# Shaping a nanobody against molybdenum cofactor cytidylyltransferase

The target is molybdenum cofactor cytidylyltransferase from Cytophagales.

Target sequence: MGLAAIVLAAGASTRMGQAKQLMMIQDEPMINRVFNLIEPLSFPIVFCVTGAHHKRICEVIPDEVGVIHNKRWSTGLGGSIQIGINHVMDRKEIDGVFLFLSDQPFILTSDLKKMVELYSANPDSCIASSYGGVPGVPAIIPRRYFSSLSKLEGSTGAKSMMTQTETNLVLFQHSRELVDIDTIEDYHSAIHFF

Starting nanobody, numbered sequentially along the chain: EVQLVESGGGLVQPGGSLRLSCAASGRISRINTMGWYRQAPGKGRELVAGIIASSGSTGYADSVKGRFTISRDNAKNTLYLQMNSLRPEDTAVYYCAFEIEETYNGIEYSKVYWGQGTLVTVSS

Backbone model:
Amino acid sequence: MGLAAIVLAAGASTRMGQAKQLMMIQDEPMINRVFNLIEPLSFPIVFCVTGAHHKRICEVIPDEVGVIHNKRWSTGLGGSIQIGINHVMDRKEIDGVFLFLSDQPFILTSDLKKMVELYSANPDSCIASSYGGVPGVPAIIPRRYFSSLSKLEGSTGAKSMMTQTETNLVLFQHSRELVDIDTIEDYHSAIHFF
Amino acid sequence: EVQLVESGGGLVQPGGSLRLSCAASGRISRINTMGWYRQAPGKGRELVAGIIASSGSTGYADSVKGRFTISRDNAKNTLYLQMNSLRPEDTAVYYCAFEIEETYNGIEYSKVYWGQGTLVTVSS
């Protein structure tokens, strides 16, 4: 399996008044729960794109996790995705990326394994999490779309690329409801206009 | 493999009407959602109208409310867009999309299929 796992952790979480990804759940930072859920998938490359809380995140995440600091984190999620893709662009053994947010600790590892299985059956397709029929992260994005991701800037996320007519898209329904502050607002609007 | 084919585009004067059709063929299991999207030159694609298949609920972009009506014929797996009171800003390539449920090794997922597009030009 040639997937690089990229945990997006650059945001300041200013809407929460504190760094959400560093909040404790049963005496463990939230971001560490994310690394724990993905660990059984045995990705050949696992790294974190940091930003606003770079130093604190480096102090708590597992030593084997690579770290790339996005110094321009305040410009938005698109830049963090771009940096993550550029890190793996020239590694020809990597045939796709699995993108994760650092603040979704309740995703089931069994659901992530199903997404990998769908990707194996559909290697030319993005395998995205469904938020009421709208694609979101966690998402597997094949190498054929890396050039599109490498051009992301500002607040633009992977959703805009995955909704293009030329993009092959598979939507996976998780066993539990996924919650993402930016995603929730987007998905409520899309459901009404769907 | 599911295939979607749009038809009904063309040149029309402002204030005119067009009716777009989108015929789905192939192995079509449960349809979750259906919709019309459009992309004007130099702009991103935007949702125009959609139907949630289970409830029949419809939704419209603010720019087309009251002028466009989305509908379907379940027996023919065909989606329609009735476009009335057309304006020059409605000029775009119109695409239909179906979100269709599929299963692989007991894993349930859906796949989004797109048509090739039909051009609508509103000009005097």

All structures and effects on binding here are computed predictions, presumably reasonable but not measured.

## The CDR2 and CDR3 loops

The first mutant gives the binder tyrosine in place of Gly50 and aspartate in place of Ile107. Here the changes sharply lower predicted binding. Gly50, in CDR2, only grazes target Phe194, whereas Ile107, in CDR3, nestles among target Lys114, Glu117, Leu118 and Phe172. The mutant cannot be placed reliably on the target. A carboxylate seems ill suited to two hydrophobic neighbors and a glutamate, but the bulky tyrosine could also be responsible.

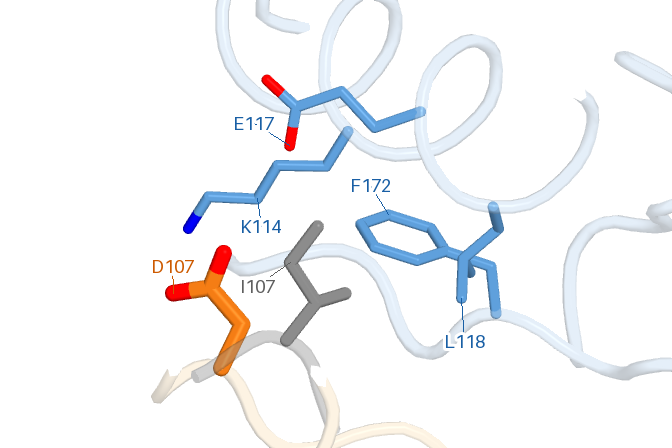
Aspartate in place of binder Ile107 beside target Lys114, Glu117, Leu118 and Phe172, with the old side chain gray, the new one orange and target residues blue. Throughout, dashed lines are the polar contacts of just the one model drawn; some don't hold up in repeat predictions, and the text doesn't count them.

The next mutant has isoleucine in place of Tyr109 and phenylalanine in place of Ser110, both in CDR3. Compared with the starting design, it ranks far lower for predicted binding. Tyr109 lies against target Leu118 and Val170, while Ser110 makes a backbone hydrogen bond with Leu171 in a target strand. No dependable complex emerges after the changes, either of which might disturb this pairing.

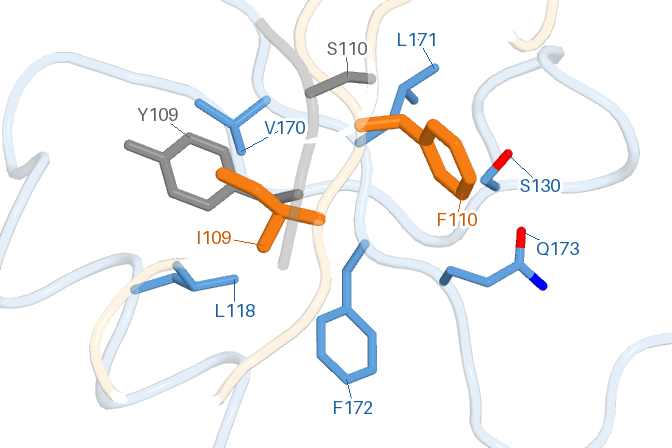
Isoleucine and phenylalanine in place of binder Tyr109 and Ser110, with target Leu118, Val170, Leu171 and Phe172.

Once the binder has valine in place of Ser57 and arginine in place of Glu102, affinity is expected to stay about the same. Neither position, in CDR2 and CDR3 respectively, holds a lasting contact before or after. Binder Tyr37 gains packing and a hydrogen bond with target Phe194, without evident benefit, and the changes are dropped.

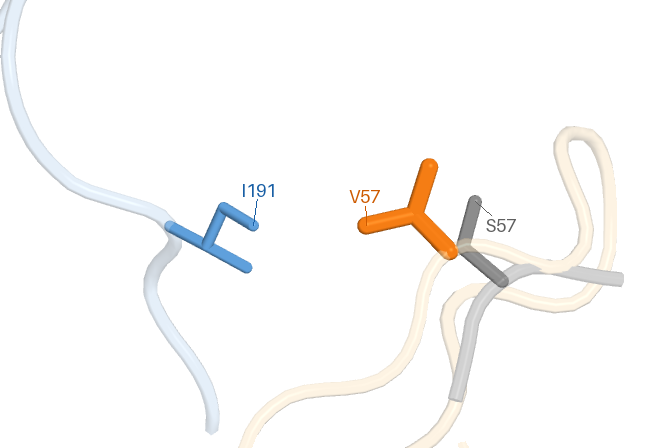
Valine in place of binder Ser57, with target Ile191.

For leucine in place of Gly59 and phenylalanine in place of Val112, the calculations indicate little effect on complex formation. Binder position 59, in CDR2, remains without steady contact. In CDR3, Phe112 keeps the valine's backbone hydrogen bond to target Leu169 and adds packing against target Leu169 and Leu171. The strand apparently accommodates a larger hydrophobic neighbor, but the starting design remains the best design so far.

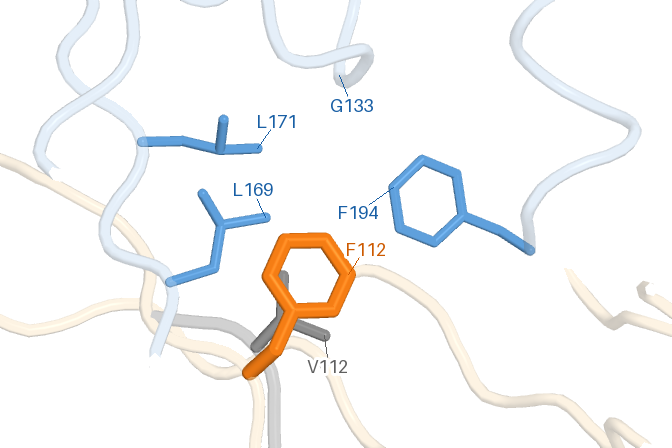
Phenylalanine in place of binder Val112, with target Gly133, Leu169, Leu171 and Phe194.

## CDR3 and its surroundings

Arginine in place of Ser57, together with glutamine in place of Glu99, registers as a predicted affinity gain. Binder position 57 has no stable contact with either residue. In CDR3, Glu99 rests on target Leu171, whereas Gln99 merely brushes that leucine and target Gly133. These contacts do not explain the gain, although removing a charge beside a leucine may make burial less costly. Both changes are carried forward.

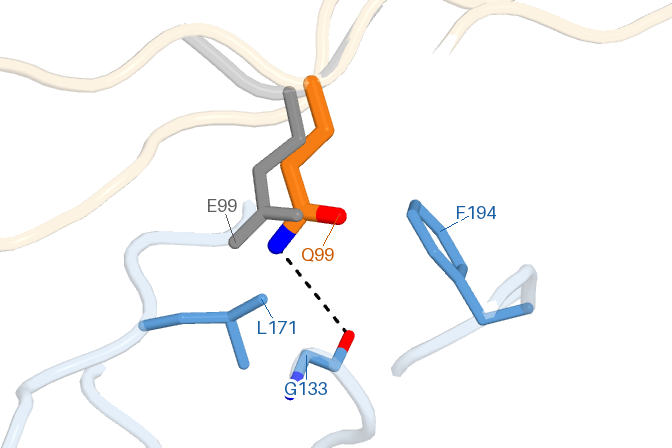
Glutamine in place of binder Glu99, with target Gly133, Leu171 and Phe194.

Carrying histidine in place of Gln99 and aspartate in place of Ile107, the binder is predicted to bind far more weakly than the best design so far. No trustworthy arrangement replaces the glutamine's light contacts or the isoleucine's packing around target Leu118 and Phe172. Asp107 now appears in two large losses, which casts suspicion on it without clearing the histidine.

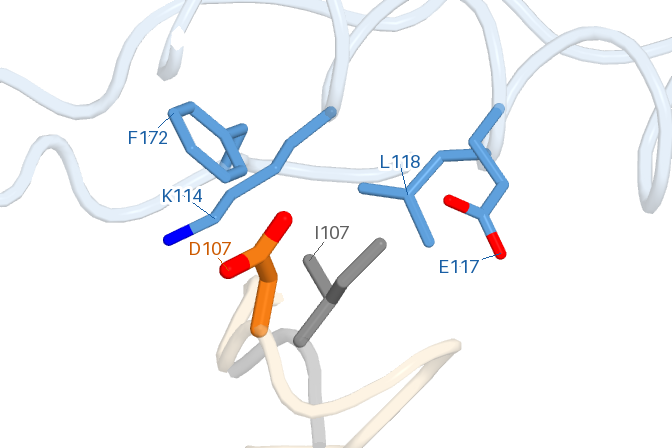
Aspartate in place of binder Ile107, overlaid on the earlier design's pose, with target Lys114, Glu117, Leu118 and Phe172.

Here tyrosine in place of Gly59 and aspartate in place of Ser110 raise predicted binding. Binder Gly59 grazes target Ile191, while the tyrosine reaches lightly to target Ser189, Ala190 and Phe193. Binder Asp110 preserves the backbone hydrogen bond to target Leu171 and now packs against it too. Elsewhere, binder Ile52 and Val112 gain packing, while Arg45 and Lys111 lose some. A closer fit along the target strand may contribute, though the credit cannot be divided. Both changes are kept.

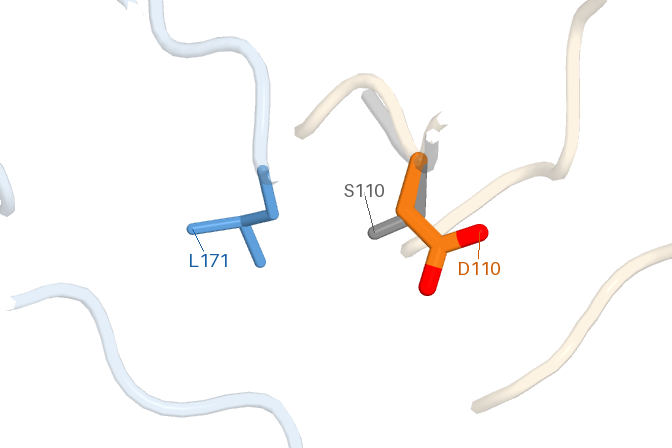
Aspartate in place of binder Ser110, with target Leu171.

Set against the best design so far, the mutant with asparagine in place of Tyr104 ranks far lower for predicted binding. This CDR3 tyrosine lies across Glu117, Leu118 and Ala121 of a target helix, and with asparagine no reliable complex is found. A short polar amide probably cannot cover the surface that the aromatic ring covers, so the tyrosine stays.

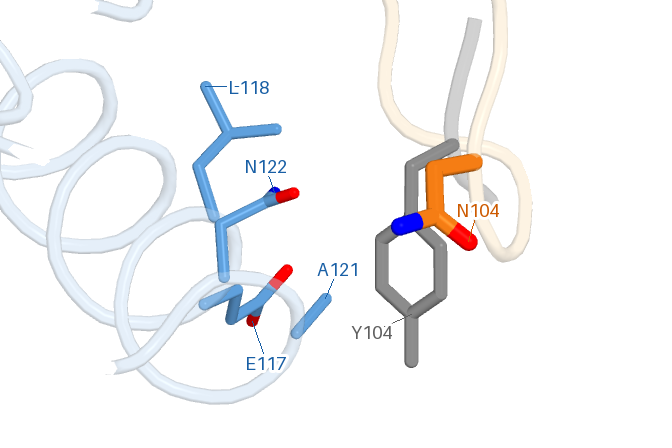
Asparagine in place of binder Tyr104, with target Glu117, Leu118, Ala121 and Asn122.

## Around the target's C-terminal tail

Once asparagine stands in place of Tyr59, affinity is expected to be lower. The binder gives up its light touches on target Ser189, Ala190 and Phe193, and the asparagine finds no steady partner. Binder Thr33 and Leu47 also lose their packing on target Phe193, and binder Tyr37 on target Phe194, although binder Arg45 and Gln99 gain contacts elsewhere. In this setting the ring may help seat the target's tail. The change is dropped.

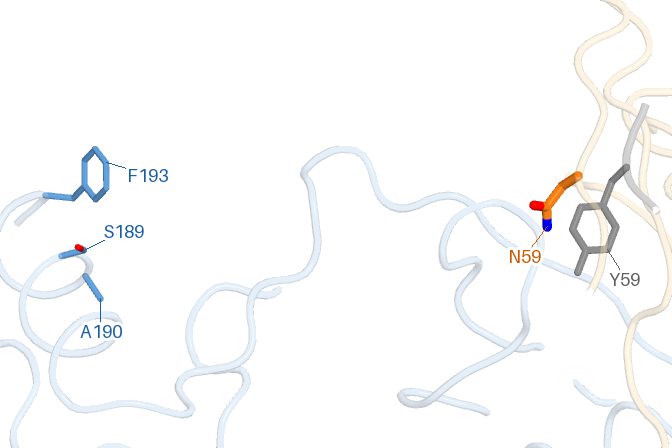
Asparagine in place of binder Tyr59, with target Ser189, Ala190 and Phe193.

Valine in place of Thr33, in CDR1, shows up as a computed gain in affinity. Both side chains lie against target Phe193. They have nearly the same shape, but valine has a methyl group where threonine has a hydroxyl, so it plausibly offers the phenyl ring a better hydrophobic partner. Val33 joins the best design so far.

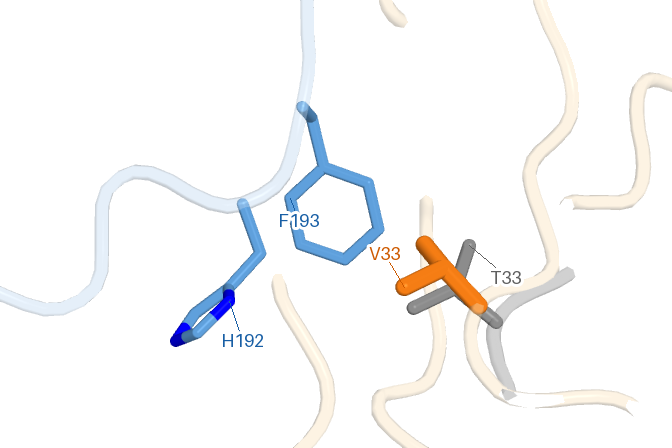
Valine in place of binder Thr33, with target His192 and Phe193.

Carrying asparagine in place of Tyr59 and tyrosine in place of Glu102, the binder improves on the best design so far in predicted binding. Binder Tyr59 by now packs against target Ala190 and Phe193, and Asn59 retains only Phe193. Binder position 102 has no lasting contact either way. Binder Tyr37 loses its hydrogen bond to target Phe194, and binder Ile52 its contact with target His192.

The contacts do not account for the improvement. Since Asn59 alone is unfavorable in the earlier setting, the difference may come from Tyr102 or from having Val33 present. Both changes are carried forward.

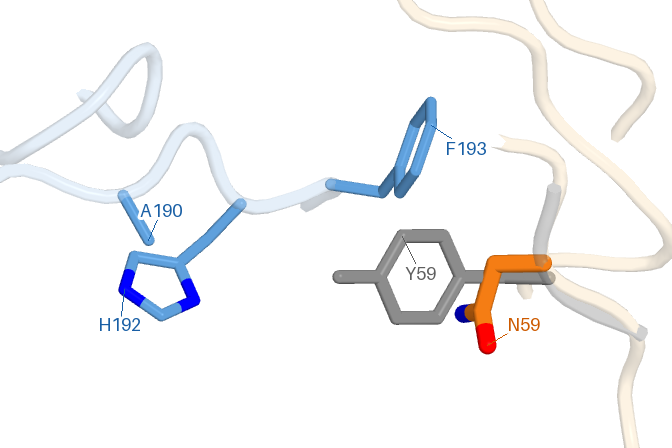
Asparagine in place of binder Tyr59, with target Ala190, His192 and Phe193.

Here phenylalanine in place of Ile51 and aspartate in place of Tyr104 greatly lower modeled binding. Position 51, in CDR2, skims target Phe193 with either side chain. Binder Asp104, however, keeps none of the tyrosine's contacts with the helix, and its neighbor Asn105 loses a hydrogen bond to target Glu117. Lost aromatic packing and repulsion from that glutamate are likely causes, though Phe51 may contribute.

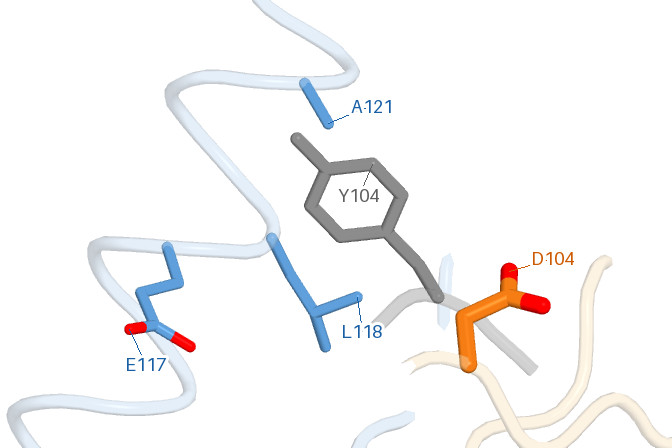
Aspartate in place of binder Tyr104, with target Glu117, Leu118 and Ala121.

Compared with the best design so far, a mutant with valine in place of both Gly50 and Ile51 ranks far lower for predicted binding. The original binder residues touch target Phe193 only lightly, and neither valine holds a contact. So small a loss hardly explains the outcome. The changes may instead distort the base of CDR2, where glycine takes up little room and allows unusual backbone angles.

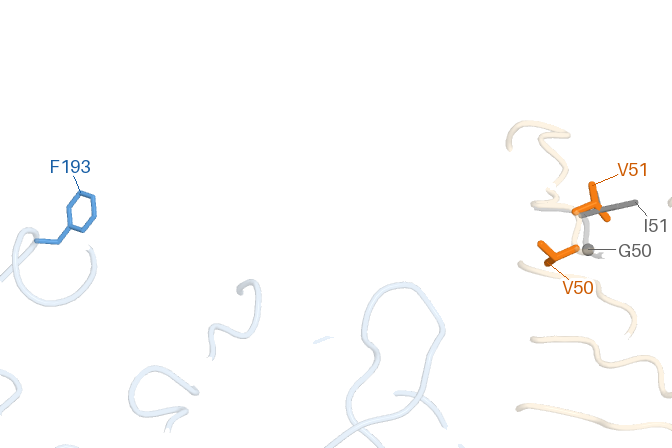
Valine in place of binder Gly50 and Ile51, with target Phe193.

With aspartate in place of Ile52 and alanine in place of Asp110, expected affinity falls. Ile52, in CDR2, sits against target Ile191 and Phe193, and the aspartate engages neither. Binder Ala110 still makes the backbone hydrogen bond to target Leu171. The lost hydrophobic contact is therefore the likelier cause, although the mutant does not isolate it. Neither change is kept.

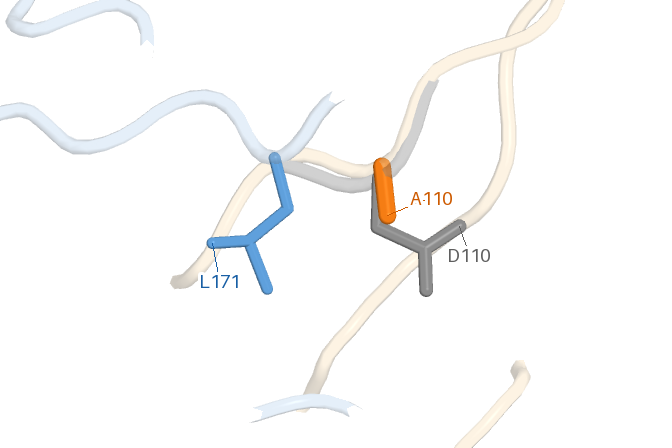
Alanine in place of binder Asp110, with target Leu171.

## The target's helix and Gly133 loop

For aspartate in place of Ile107 on its own, the calculations indicate that complex formation is strongly disfavored. The isoleucine's fit among target Lys114, Glu117, Leu118 and Phe172 gives way to a binder with no settled position. This change alone thus suffices for a large loss, as the earlier pairs suggest. Presumably a carboxylate pays heavily to shed water at this largely nonpolar site.

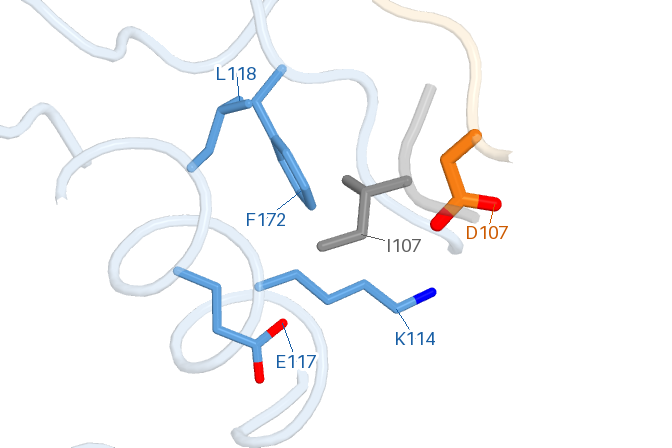
Aspartate in place of binder Ile107, with target Lys114, Glu117, Leu118 and Phe172.

Histidine in place of Gln99, combined with lysine in place of Ile107, registers as a large predicted affinity loss. In the best design so far, binder Gln99 hydrogen bonds to the backbone of target Gly133, and binder Ile107 occupies its usual site. The mutant cannot be positioned convincingly. Although lysine might pair with target Glu117, the result is consistent with a site that prefers a hydrophobic group to either charge. The histidine's share remains unknown.

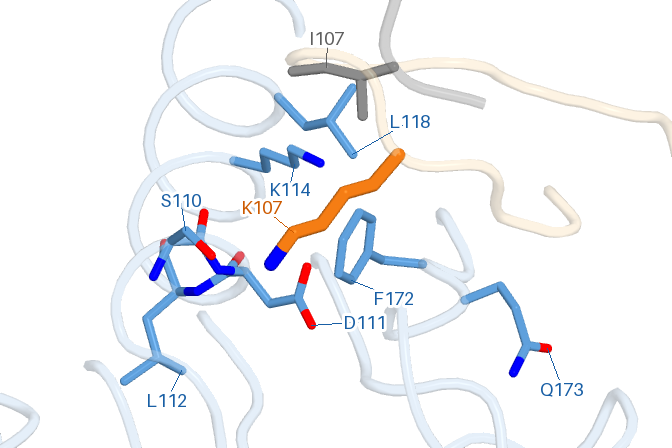
Lysine in place of binder Ile107, overlaid on the earlier design's pose, with target residues including Lys114, Leu118 and Phe172.

Carrying tyrosine in place of Ile51 and serine in place of Gln99, the binder is severely impaired in predicted binding. Tyr51 lacks the isoleucine's faint contact with target Phe193. Ser99 loses the hydrogen bond to target Gly133 and only grazes target Leu171. Serine may be too short to reach the glycine, and tyrosine may unsettle CDR2, but the two effects cannot be separated.

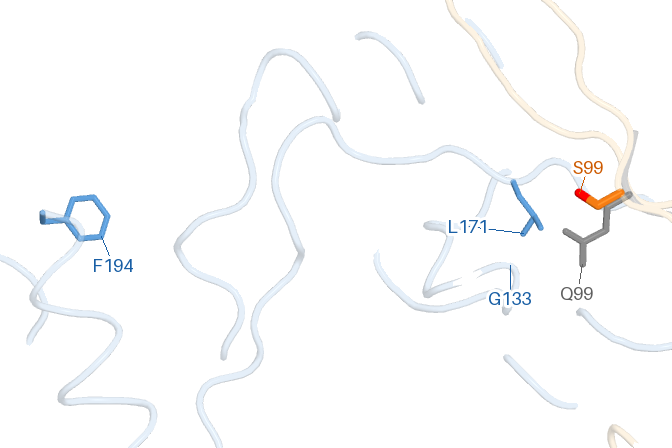
Serine in place of binder Gln99, with target Gly133, Leu171 and Phe194.

Here arginine in place of Tyr104 sharply lowers predicted binding. With the binder's ring gone from target Glu117, Leu118 and Ala121, no credible complex is found. Arginine could in principle form a salt bridge with the glutamate, yet it fares poorly, as asparagine and aspartate do. The common thread appears to be the missing aromatic surface.

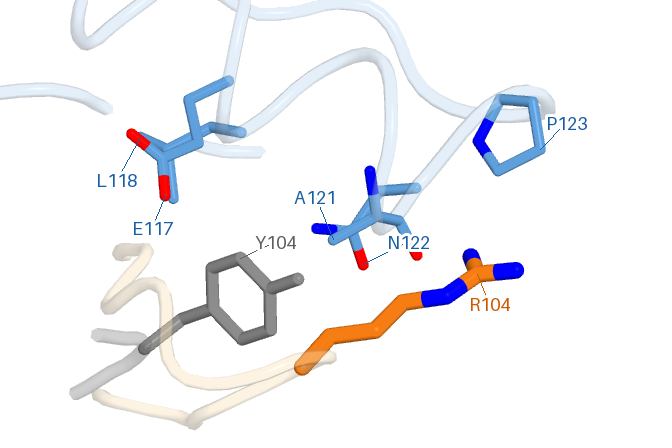
Arginine in place of binder Tyr104, overlaid on the earlier design's pose, with target Glu117, Leu118, Ala121 and Asn122.

## The whole interface

The best design overall carries Val33, Arg57, Asn59, Gln99, Tyr102 and Asp110. It ranks far above the starting nanobody for predicted binding, and its interface is modeled with confidence.

Final sequence: EVQLVESGGGLVQPGGSLRLSCAASGRISRINVMGWYRQAPGKGRELVAGIIASSGRTNYADSVKGRFTISRDNAKNTLYLQMNSLRPEDTAVYYCAFQIEYTYNGIEYDKVYWGQGTLVTVSS

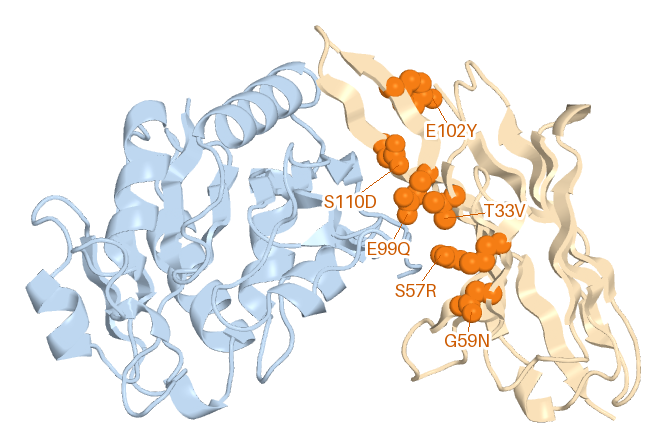
The final complex, with the target pale blue, the binder pale orange and side chains that differ from the start as orange spheres.

The predictions most clearly favor a binder with aromatic Tyr104 on the target helix and hydrophobic Ile107 beside target Leu118 and Phe172. Along the target strand, the favored designs keep binder Tyr109 and the backbone hydrogen bonds from positions 110 and 112, with either valine or phenylalanine tolerated at 112.

At the target's tail, the predictions favor nonpolar partners for Phe193, namely binder Val33 and probably Ile52, while the preference at binder position 59 is unsettled. Binder Arg57 and Gln99 supply long polar side chains that end up hydrogen bonded to the target backbone at Ile191 and Gly133 respectively, though neither change is tested alone.

The changes to avoid in the binder are a charge at 107 and a nonaromatic polar or charged residue at 104. Gly50 and Ile51 are also best left alone: although they scarcely meet the target, every mutant that alters either, always as one of two changes, is predicted to bind far more weakly.